A nanobody against a gammaproteobacterial addiction toxin

A tryptophan on a β-strand is the landmark of this site, which also offers an arginine, several acidic side chains and a histidine on a loop. The target is the toxin of an addiction system from Gammaproteobacteria.

Target sequence: MSNLSALVGAVLFAWLPEDEHPHQPGPKYRPVLVIDADPEGKRVCLAYGTSQRVDQNGKGEITFRKDEINGLTKDTKFCLGKTKWVPVAPEYLSKTKTAGGLTVLGMTPRNRTDDLVDRLEEVADL

Starting nanobody: EVQLLESGGGLVQPGGSLRLSCAASGRTSDISYMAWFRQAPGKERELVSEITRKGSTYYADSVKGRFTISRDNSKNTLYLQMNSLKPEDTAVYYCNALTNRGGRPSAYWGQGTLVTVSS

Folding the sequences together gives this model.
């Protein structure tokens, strides 16, 4: 796992923790965007993804269309102010929660990187 | 940026107690999680305990009931009270802080403090 930083910008699925229970996997396996990694602690910072209201982007939100990221089945909006650090562990990142690898849907397209950086800056002080 | 400085490590006999401290400075308002990790010789670094800004805590099974994490927000200081120490707790203990500050959430680490549990 020495190359966790290569996941930054990836869209994958995760059992993203709820605010009320931050130290355990969440109840829904949902799309997330990796916005940072901590190789020493074996953790990644994941932004919340939703297929709802994808045409209504507020501050710190970015939508990828399904044809921009090969593994997406729906247009997906990522809310960059709704992030959680999670362990790189099957309980959080595997569909079965017990074993198996990450479900990586694809990477942020190169032509969208500046937009992503701009949207991240909008939530800098939240 | 956040700077972390650990203290409180040392040599202690089995069954003894030790309190680790980690002073945070810089943009400490951006910190959402603070944690203690440890690394024993020949082993990978492992999470010991973690506390959120709202005070929710986590403990590894190997330390539950013996270790207590806390933070003093007025001093921006993280603590780890370690009781009933065992030789298996011998490790370098690292303070860790995770930020969700915009632009780039980041992880910050202290340099570590050595805890040796030996008779």
């Amino acid at each position: 796992m020495s190359n966790l930083s290569a996941l930054v910008g990836a869209v994958l699925f995760a059992w993203l923790p709820e605010d009320e229970h931050p130290h355990q996997p969440g109840p829904k396996y949902r799309p997330v965007l990796v916005i940072d990694a901590d190789p020493e602690g074996k953790r990644v910072c994941l932004a919340y993804g939703t297929s709802q209201r994808v045409d209504q982007n507020g501050k710190g939100e970015i939508t990828f269309r399904k044809d921009e990221i090969n593994g997406l089945t729906k247009d997906t909006k990522f809310c960059l102010g709704k992030t959680k650090w999670v362990p790189v562990a099957p309980e959080y990142l595997s569909k079965t929660k017990t074993a198996g690898g990450l479900t990586v849907l694809g990477m942020t397209p190169r032509n969208r990187t500046d937009d992503l950086v701009d949207r991240l800056e909008e939530v800098a002080d939240l | 940026e956040v700077q972390l400085l650990e203290s409180g490590g040392g040599l202690v006999q089995p069954g003894g107690s030790l309190r680790l401290s980690c002073a945070a400075s810089g943009r400490t308002s951006d910190i959402s999680y603070m944690a203690w990790f440890r690394q024993a010789p020949g082993k990978e670094r492992e999470l010991v305990s973690e506390i959120t800004r709202k005070g929710s805590t986590y403990y590894a099974d190997s330390v539950k009931g013996r270790f207590t994490i806390s933070r003093d927000n007025s001093k921006n200081t993280l603590y780890l009270q370690m009781n009933s120490l065992k030789p298996e707790d011998t490790a370098v203990y690292y303070c860790n802080a995770l930020t969700n500050r915009g632009g780039r959430p980041s992880a910050y680490w202290g340099q570590g403090t050595l805890v040796t549990v030996s008779s």

Structures and effects on binding alike are a model's informed guesses, and nothing here is measured. Numbering is sequential along each chain rather than by an antibody scheme, and every substitution is in the binder.

At the start, the binder's Tyr33, Leu98, Asn100 and Pro105 gather around the target's Trp85. CDR2 faces target Pro22 and His23, while framework residues meet the target from Asp38 to Arg43.

1. For p.Pro105Thr, the predicted outcome is a large loss of affinity. This CDR3 proline rests against target Ile35, Asp36, Cys45 and Trp85, and with threonine the binder cannot be placed reliably. Opening the ring removes a compact nonpolar surface and a backbone restraint, either of which may matter in this version of the loop. The starting design is kept.

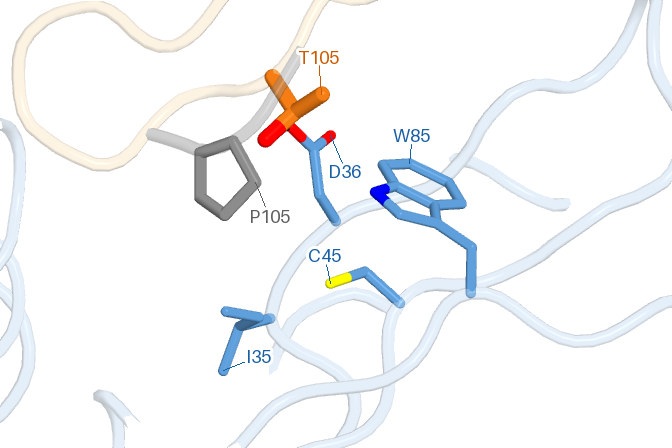
Binder p.Pro105Thr, with the old side chain in gray, the new one in orange, and target Ile35, Asp36, Cys45 and Trp85 in blue. Each close-up shows one of several predicted models, with close polar atoms joined by dashes; some don't hold up in repeat predictions, and the text doesn't count them.

2. Upon p.Thr57Asn + p.Leu98Ile, the complex is predicted to form far less readily. Thr57 in CDR2 only grazes target His23, whereas Leu98 in CDR3 lies against target Arg43 and Trp85. No dependable arrangement emerges for the mutant. I suspect that isoleucine, branching next to the backbone, fits that space poorly, but the two substitutions are not separated.

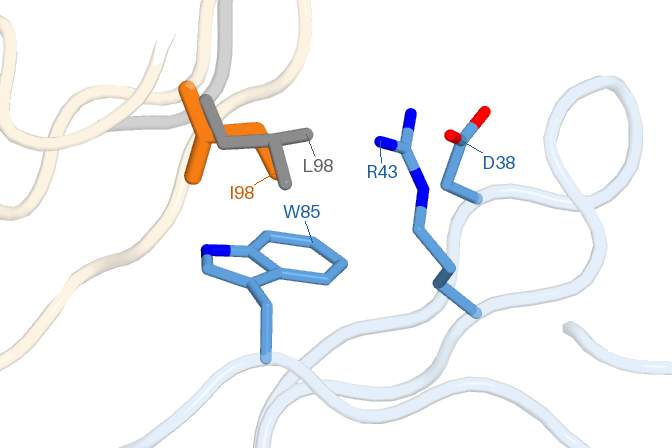
Binder p.Leu98Ile, overlaid on the earlier pose, with target Asp38, Arg43 and Trp85.

3. Provided p.Asn100Ile + p.Ser106Tyr is present, the binder's hold is expected to loosen sharply. In CDR3, Asn100 hydrogen-bonds to target Thr83 and leans on Trp85, while the Ser106 backbone bonds to target Asp36. Isoleucine has no polar side-chain group, and tyrosine could crowd the loop. Either might explain why the mutant finds no convincing position.

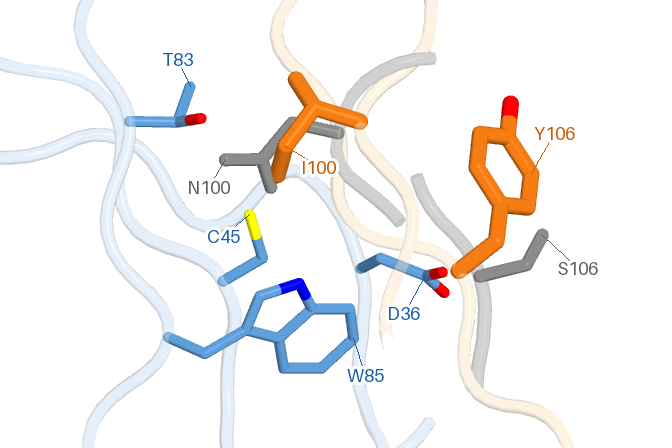
Binder p.Asn100Ile + p.Ser106Tyr, overlaid on the earlier pose, with target Asp36, Cys45, Thr83 and Trp85.

4. For p.Leu98Ile + p.Gly103Arg, the prediction is a steep loss of affinity. Gly103 in CDR3 merely brushes target Leu120 and Ala124, and arginine brings bulk and charge there. The new contacts cannot be trusted, but isoleucine is shared with mutant 2, which adds to the suspicion that target Arg43 and Trp85 prefer leucine's shape.

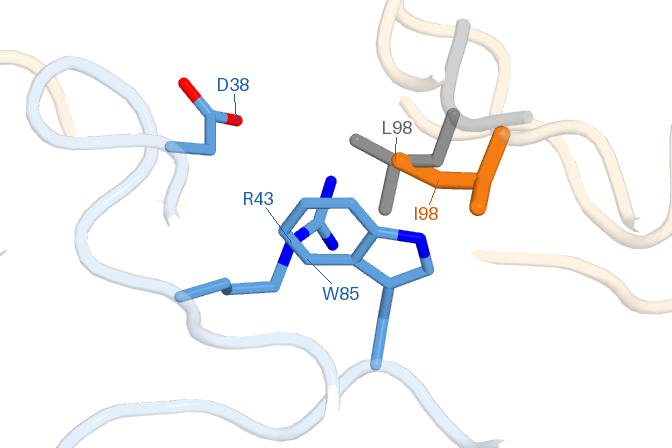
Binder p.Leu98Ile beside target Asp38, Arg43 and Trp85.

5. Upon p.Gly103Ile, the modelled complex forms more readily. Where glycine hardly reaches the target, isoleucine settles against its Glu121 and Ala124, plausibly burying more nonpolar surface. CDR2 also adjusts: Glu50 trades its packing against target His23 for a salt bridge to Arg43, and Ser56 loses its backbone hydrogen bond to His23. The benefit may therefore be partly indirect. This becomes the best design so far.

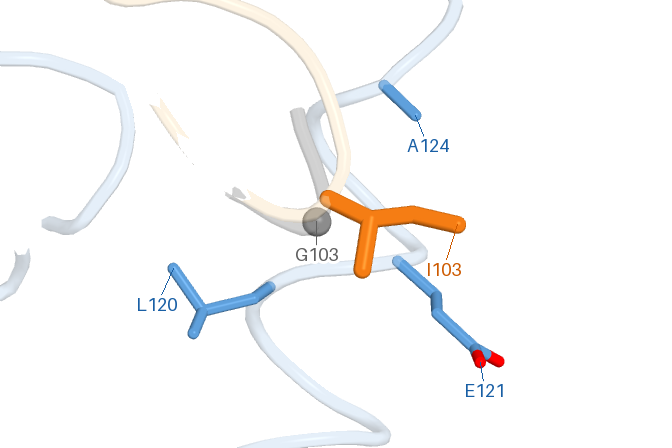
Binder p.Gly103Ile with target Leu120, Glu121 and Ala124.

6. With p.Tyr58His + p.Asn100Asp present, the binder's hold is predicted to loosen. His58 in CDR2 still meets target His23, but Asp100 loses the hydrogen bonding that asparagine has with target Thr83, backbone included. A carboxylate cannot donate a hydrogen bond as an amide does, which could explain that change. Binder Glu50 also loses its salt bridge to target Arg43. Neither substitution is kept.

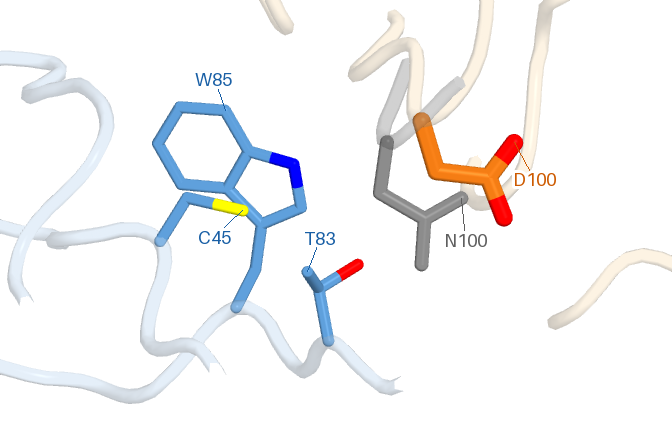
Binder p.Asn100Asp near target Cys45, Thr83 and Trp85.

7. For p.Leu98Ile + p.Arg101Leu, the computed outcome is a large drop in affinity. Arg101 in CDR3 has only a glancing contact with target Leu126, and the mutant has no trustworthy placement. Ile98 has now fared badly with three different partners, so disturbed packing against target Arg43 and Trp85 is the simplest reading, although the substitution is not tested alone.

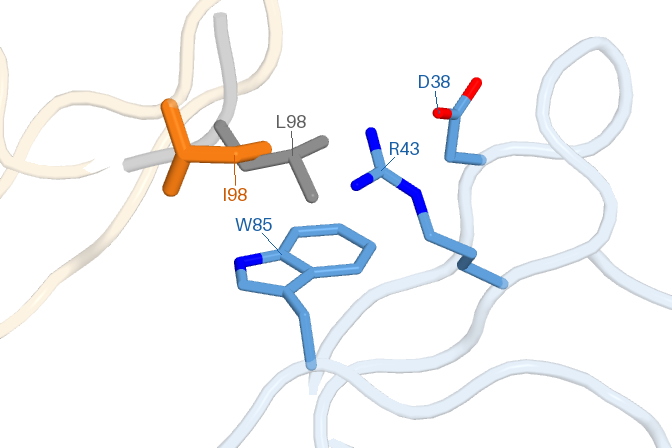
Binder p.Leu98Ile and the neighbouring target Asp38, Arg43 and Trp85.

8. Upon p.Tyr33Trp + p.Arg101Thr, the complex is expected to form less readily. Tyr33 in CDR1 lies against target Trp85, but the larger indole meets His23 instead. Thr101 gains packing and a main-chain hydrogen bond with target Ala124. That apparently does not make up for the losses, which include the binder's Glu50 salt bridge and its Asn100 bond to the backbone of target Thr83. Mutant 5 remains the best design so far.

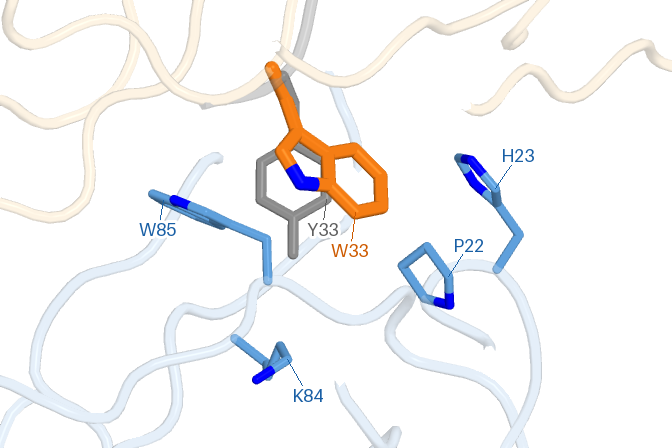
Binder p.Tyr33Trp among target Pro22, His23, Lys84 and Trp85.

9. Provided p.Thr57Leu + p.Ser106Gly is present, the binder's hold is predicted to tighten. Both positions stay marginal, 57 near target His23 and 106 near Asp36 and Trp85. The gains lie elsewhere, as binder Asn100 packs against target Trp85 and binder Trp109 against target Asp38. Glycine's backbone freedom may let CDR3 seat itself better, though this pair alone cannot assign the credit. Both substitutions are carried forward with Ile103.

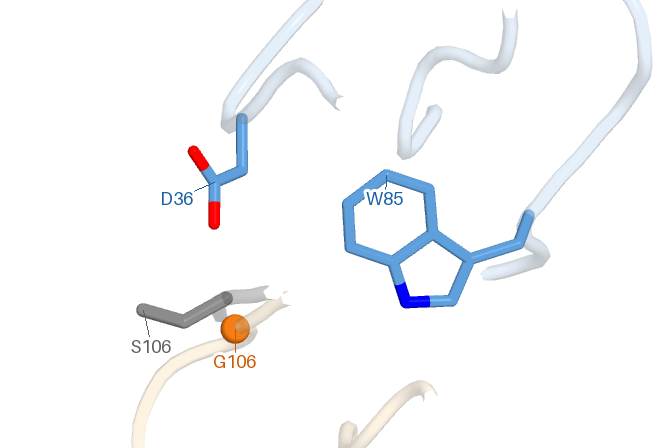
Binder p.Ser106Gly beside target Asp36 and Trp85.

10. For p.Leu57His + p.Gly106His, the predicted outcome is a loss of affinity. Neither histidine engages the target more than the residue it replaces. However, binder Tyr33 loses a hydrogen bond to the target's Trp85 backbone, Pro105 comes away from target Asp36, and Glu50 exchanges its bridge to target Arg43 for packing against His23. The rings may shift the loops without adding useful contact themselves.

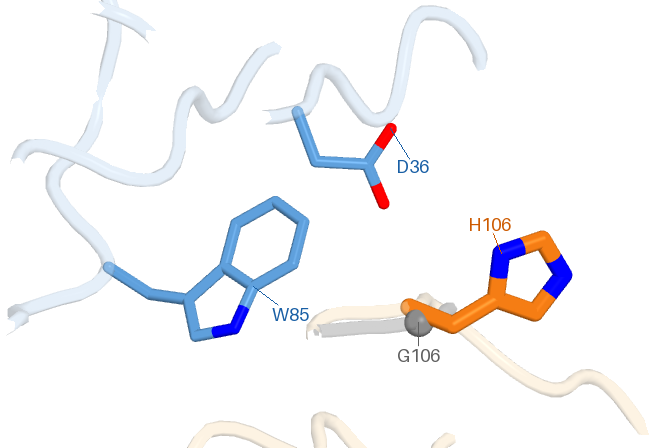
Binder p.Gly106His with target Asp36 and Trp85.

11. Upon p.Tyr58Leu + p.Leu98Phe, the modelled complex forms much less readily. The pair removes an aromatic ring beside target His23 and introduces one where leucine fits against target Arg43 and Trp85. Phenylalanine may be too large for that space, but there is no reliable structure to inspect, and the missing tyrosine could contribute too.

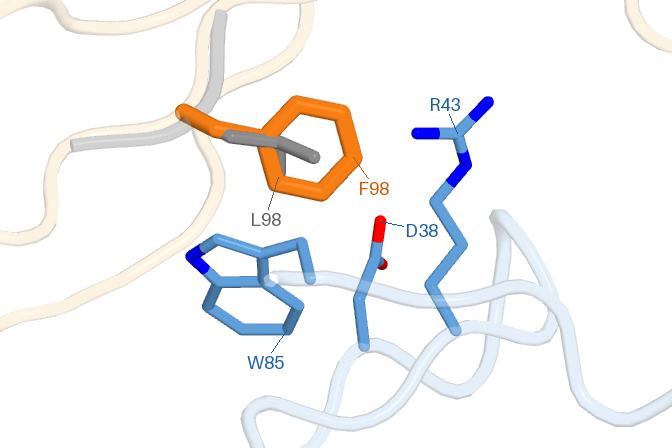
Binder p.Leu98Phe near target Asp38, Arg43 and Trp85.

12. With p.Tyr58His alone, the binder's hold is expected to loosen. Tyrosine lies against target His23, while the smaller ring keeps no stable contact here. Binder Tyr33 also lets go of target Trp85, and the Glu50 salt bridge disappears. Since His58 still touches His23 in mutant 6 and that bridge is lost there too, tyrosine probably helps position the surrounding interface. Mutant 9 is still the best design so far.

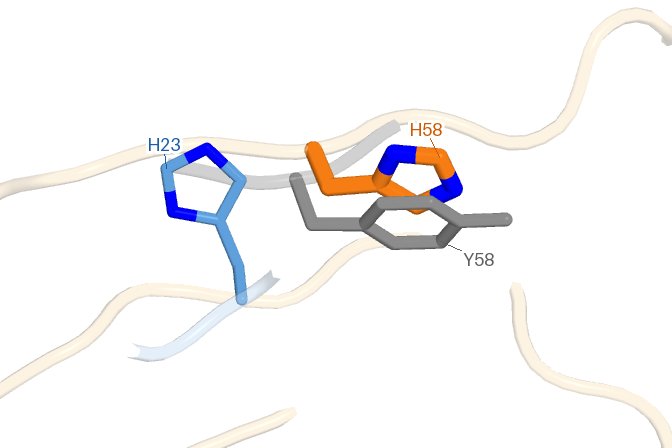
Binder p.Tyr58His opposite target His23.

13. For p.Ile103Gly + p.Pro105Thr, the prediction is a gain of affinity. Thr105 gives up proline's contacts with target Cys45 and Trp85, keeps those with Ile35 and Asp36, and adds a hydrogen bond to Asp36. Its methyl and hydroxyl seem well matched to this partly nonpolar, partly acidic patch. The restored Gly103 only skims target Val123, but binder Gly102 gains a main-chain bond to target Ala124, while Trp109 loses its packing against target Asp38. Both substitutions are kept. The contrast with mutant 1 suggests that threonine needs the setting supplied by Leu57, Gly106 or both.

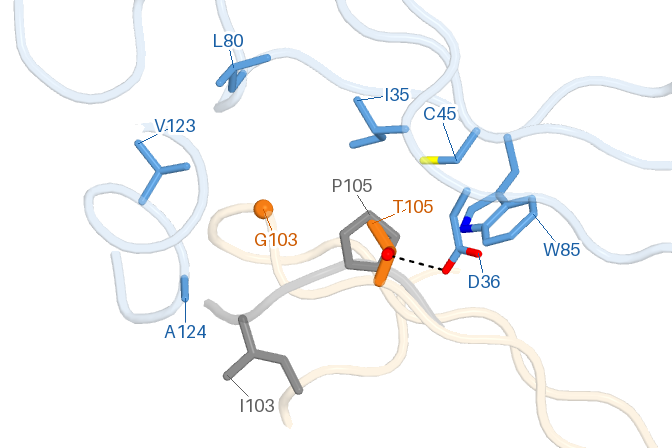
Binder p.Ile103Gly + p.Pro105Thr with target residues including Ile35, Asp36, Trp85, Val123 and Ala124.

14. Upon p.Leu57Thr, the complex is predicted to form about as readily. Either side chain only grazes target His23, and Leu57 stays. The comparison is useful, because this mutant differs from mutant 1 solely by having glycine at 106. That points to Gly106 as the residue that lets the loop accommodate Thr105.

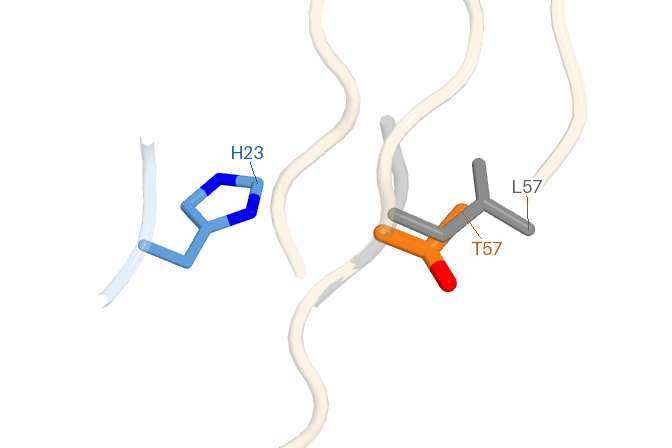
Binder p.Leu57Thr near target His23.

15. Provided p.Ser56Thr + p.Thr105Leu is present, the computed hold on the target loosens greatly. Ser56 in CDR2 sits against target Pro22, where an extra methyl might be awkward. Leucine at 105 adds bulk and lacks a hydroxyl for target Asp36. The binder's position becomes uncertain, so I cannot say which matters more.

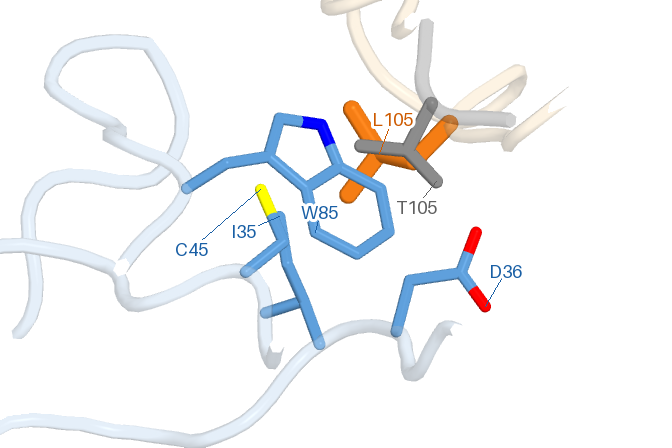
Binder p.Thr105Leu, overlaid on the earlier pose, with target Ile35, Asp36, Cys45 and Trp85.

16. For p.Leu57Ile, the predicted outcome is essentially no change in affinity. Isoleucine remains at the fringe of target His23, as leucine and threonine do. A side chain so little engaged presumably has room to branch either way. Mutant 13 remains the best design so far.

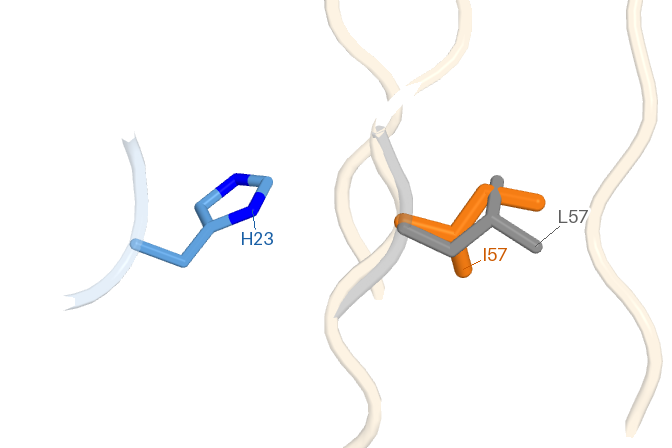
Binder p.Leu57Ile beside target His23.

17. Upon p.Thr99Val + p.Gly106Ser, the complex is expected to form far less readily. Thr99 in CDR3 bonds to target Trp85 through its backbone, which valine could in principle also do, yet no credible placement results. Serine at 106 recreates the pairing with Thr105 seen in mutant 1. I therefore suspect the loss of glycine, without excluding a role for the Thr99 hydroxyl.

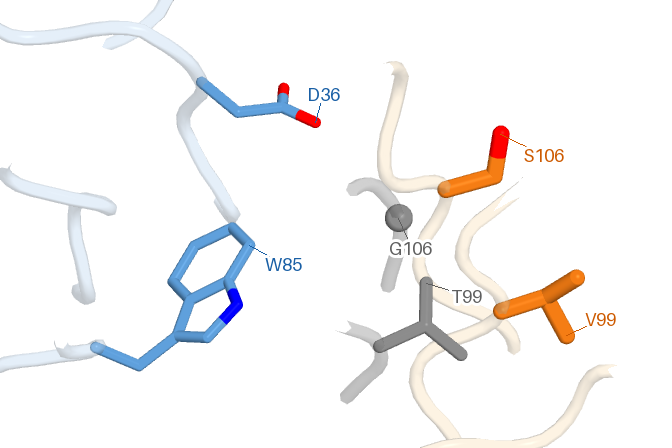
Binder p.Thr99Val + p.Gly106Ser with target Asp36 and Trp85.

18. With p.Glu50Pro + p.Thr99Met present, the binder's hold is predicted to loosen severely. Glu50 hydrogen-bonds to target His23 and pairs with Arg43. Proline removes that carboxylate and may distort the start of CDR2, while methionine puts a longer side chain near target Trp85. The mutant's interface is too uncertain to distinguish these effects, and neither substitution is kept.

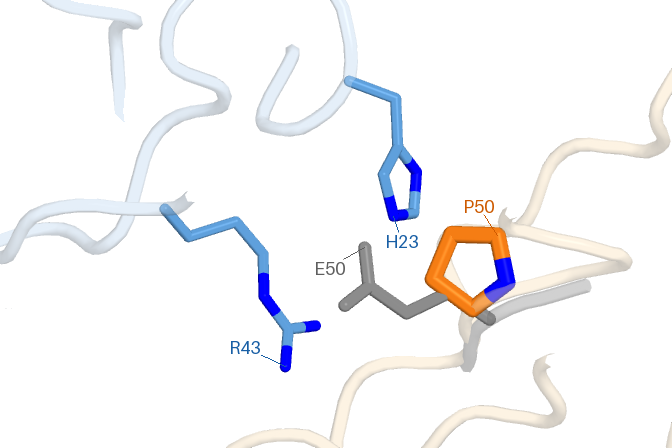
Binder p.Glu50Pro, overlaid on the earlier pose, with target His23 and Arg43.

The best design overall is mutant 13, which has a confidently modelled interface and is predicted to bind far better than the start. Its net change is p.Thr57Leu + p.Pro105Thr + p.Ser106Gly, since position 103 returns to glycine.

Final sequence: EVQLLESGGGLVQPGGSLRLSCAASGRTSDISYMAWFRQAPGKERELVSEITRKGSLYYADSVKGRFTISRDNSKNTLYLQMNSLKPEDTAVYYCNALTNRGGRTGAYWGQGTLVTVSS

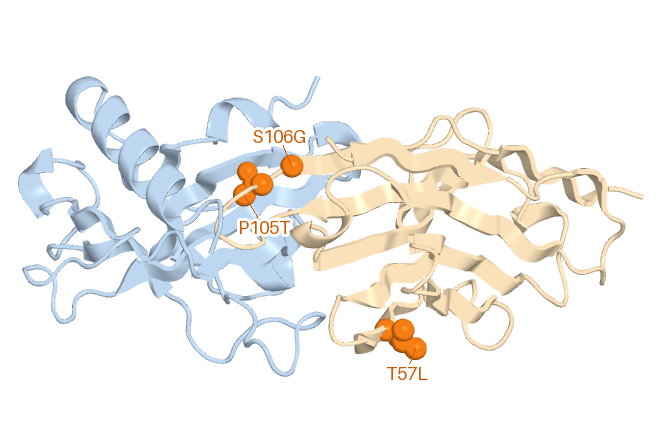
The whole final complex, with the target in pale blue, the binder in pale orange and the side chains that differ from the start as orange spheres.

The predictions favor a binder that surrounds the target's Trp85 and Arg43 with closely fitted residues: tyrosine at 33, leucine at 98, a backbone hydrogen bond from 99, and an amide at 100 that also reaches target Thr83. In CDR2 they favor Tyr58 against target His23 and an acid at 50, whose salt bridge to target Arg43 is missing from every weaker mutant with an interpretable interface. At target Ile35 and Asp36, they favor a small hydroxyl-bearing threonine at 105, provided glycine follows at 106, in a loop that also has Gly103.

The framework supplies the rest, though no mutant tests it. Binder Glu44 and Arg45 pair with target Lys42 and Glu40 respectively, Phe37 covers target Gly41 and Arg43, and Trp109 bonds to target Asp38. Position 57 accepts leucine, isoleucine or threonine. Allowing for the ambiguity of paired substitutions, the predictions argue against isoleucine or a ring at 98, smaller residues at 58, tryptophan at 33, extra bulk at 105 or 106, and removing the acid at 50 or the amide at 100.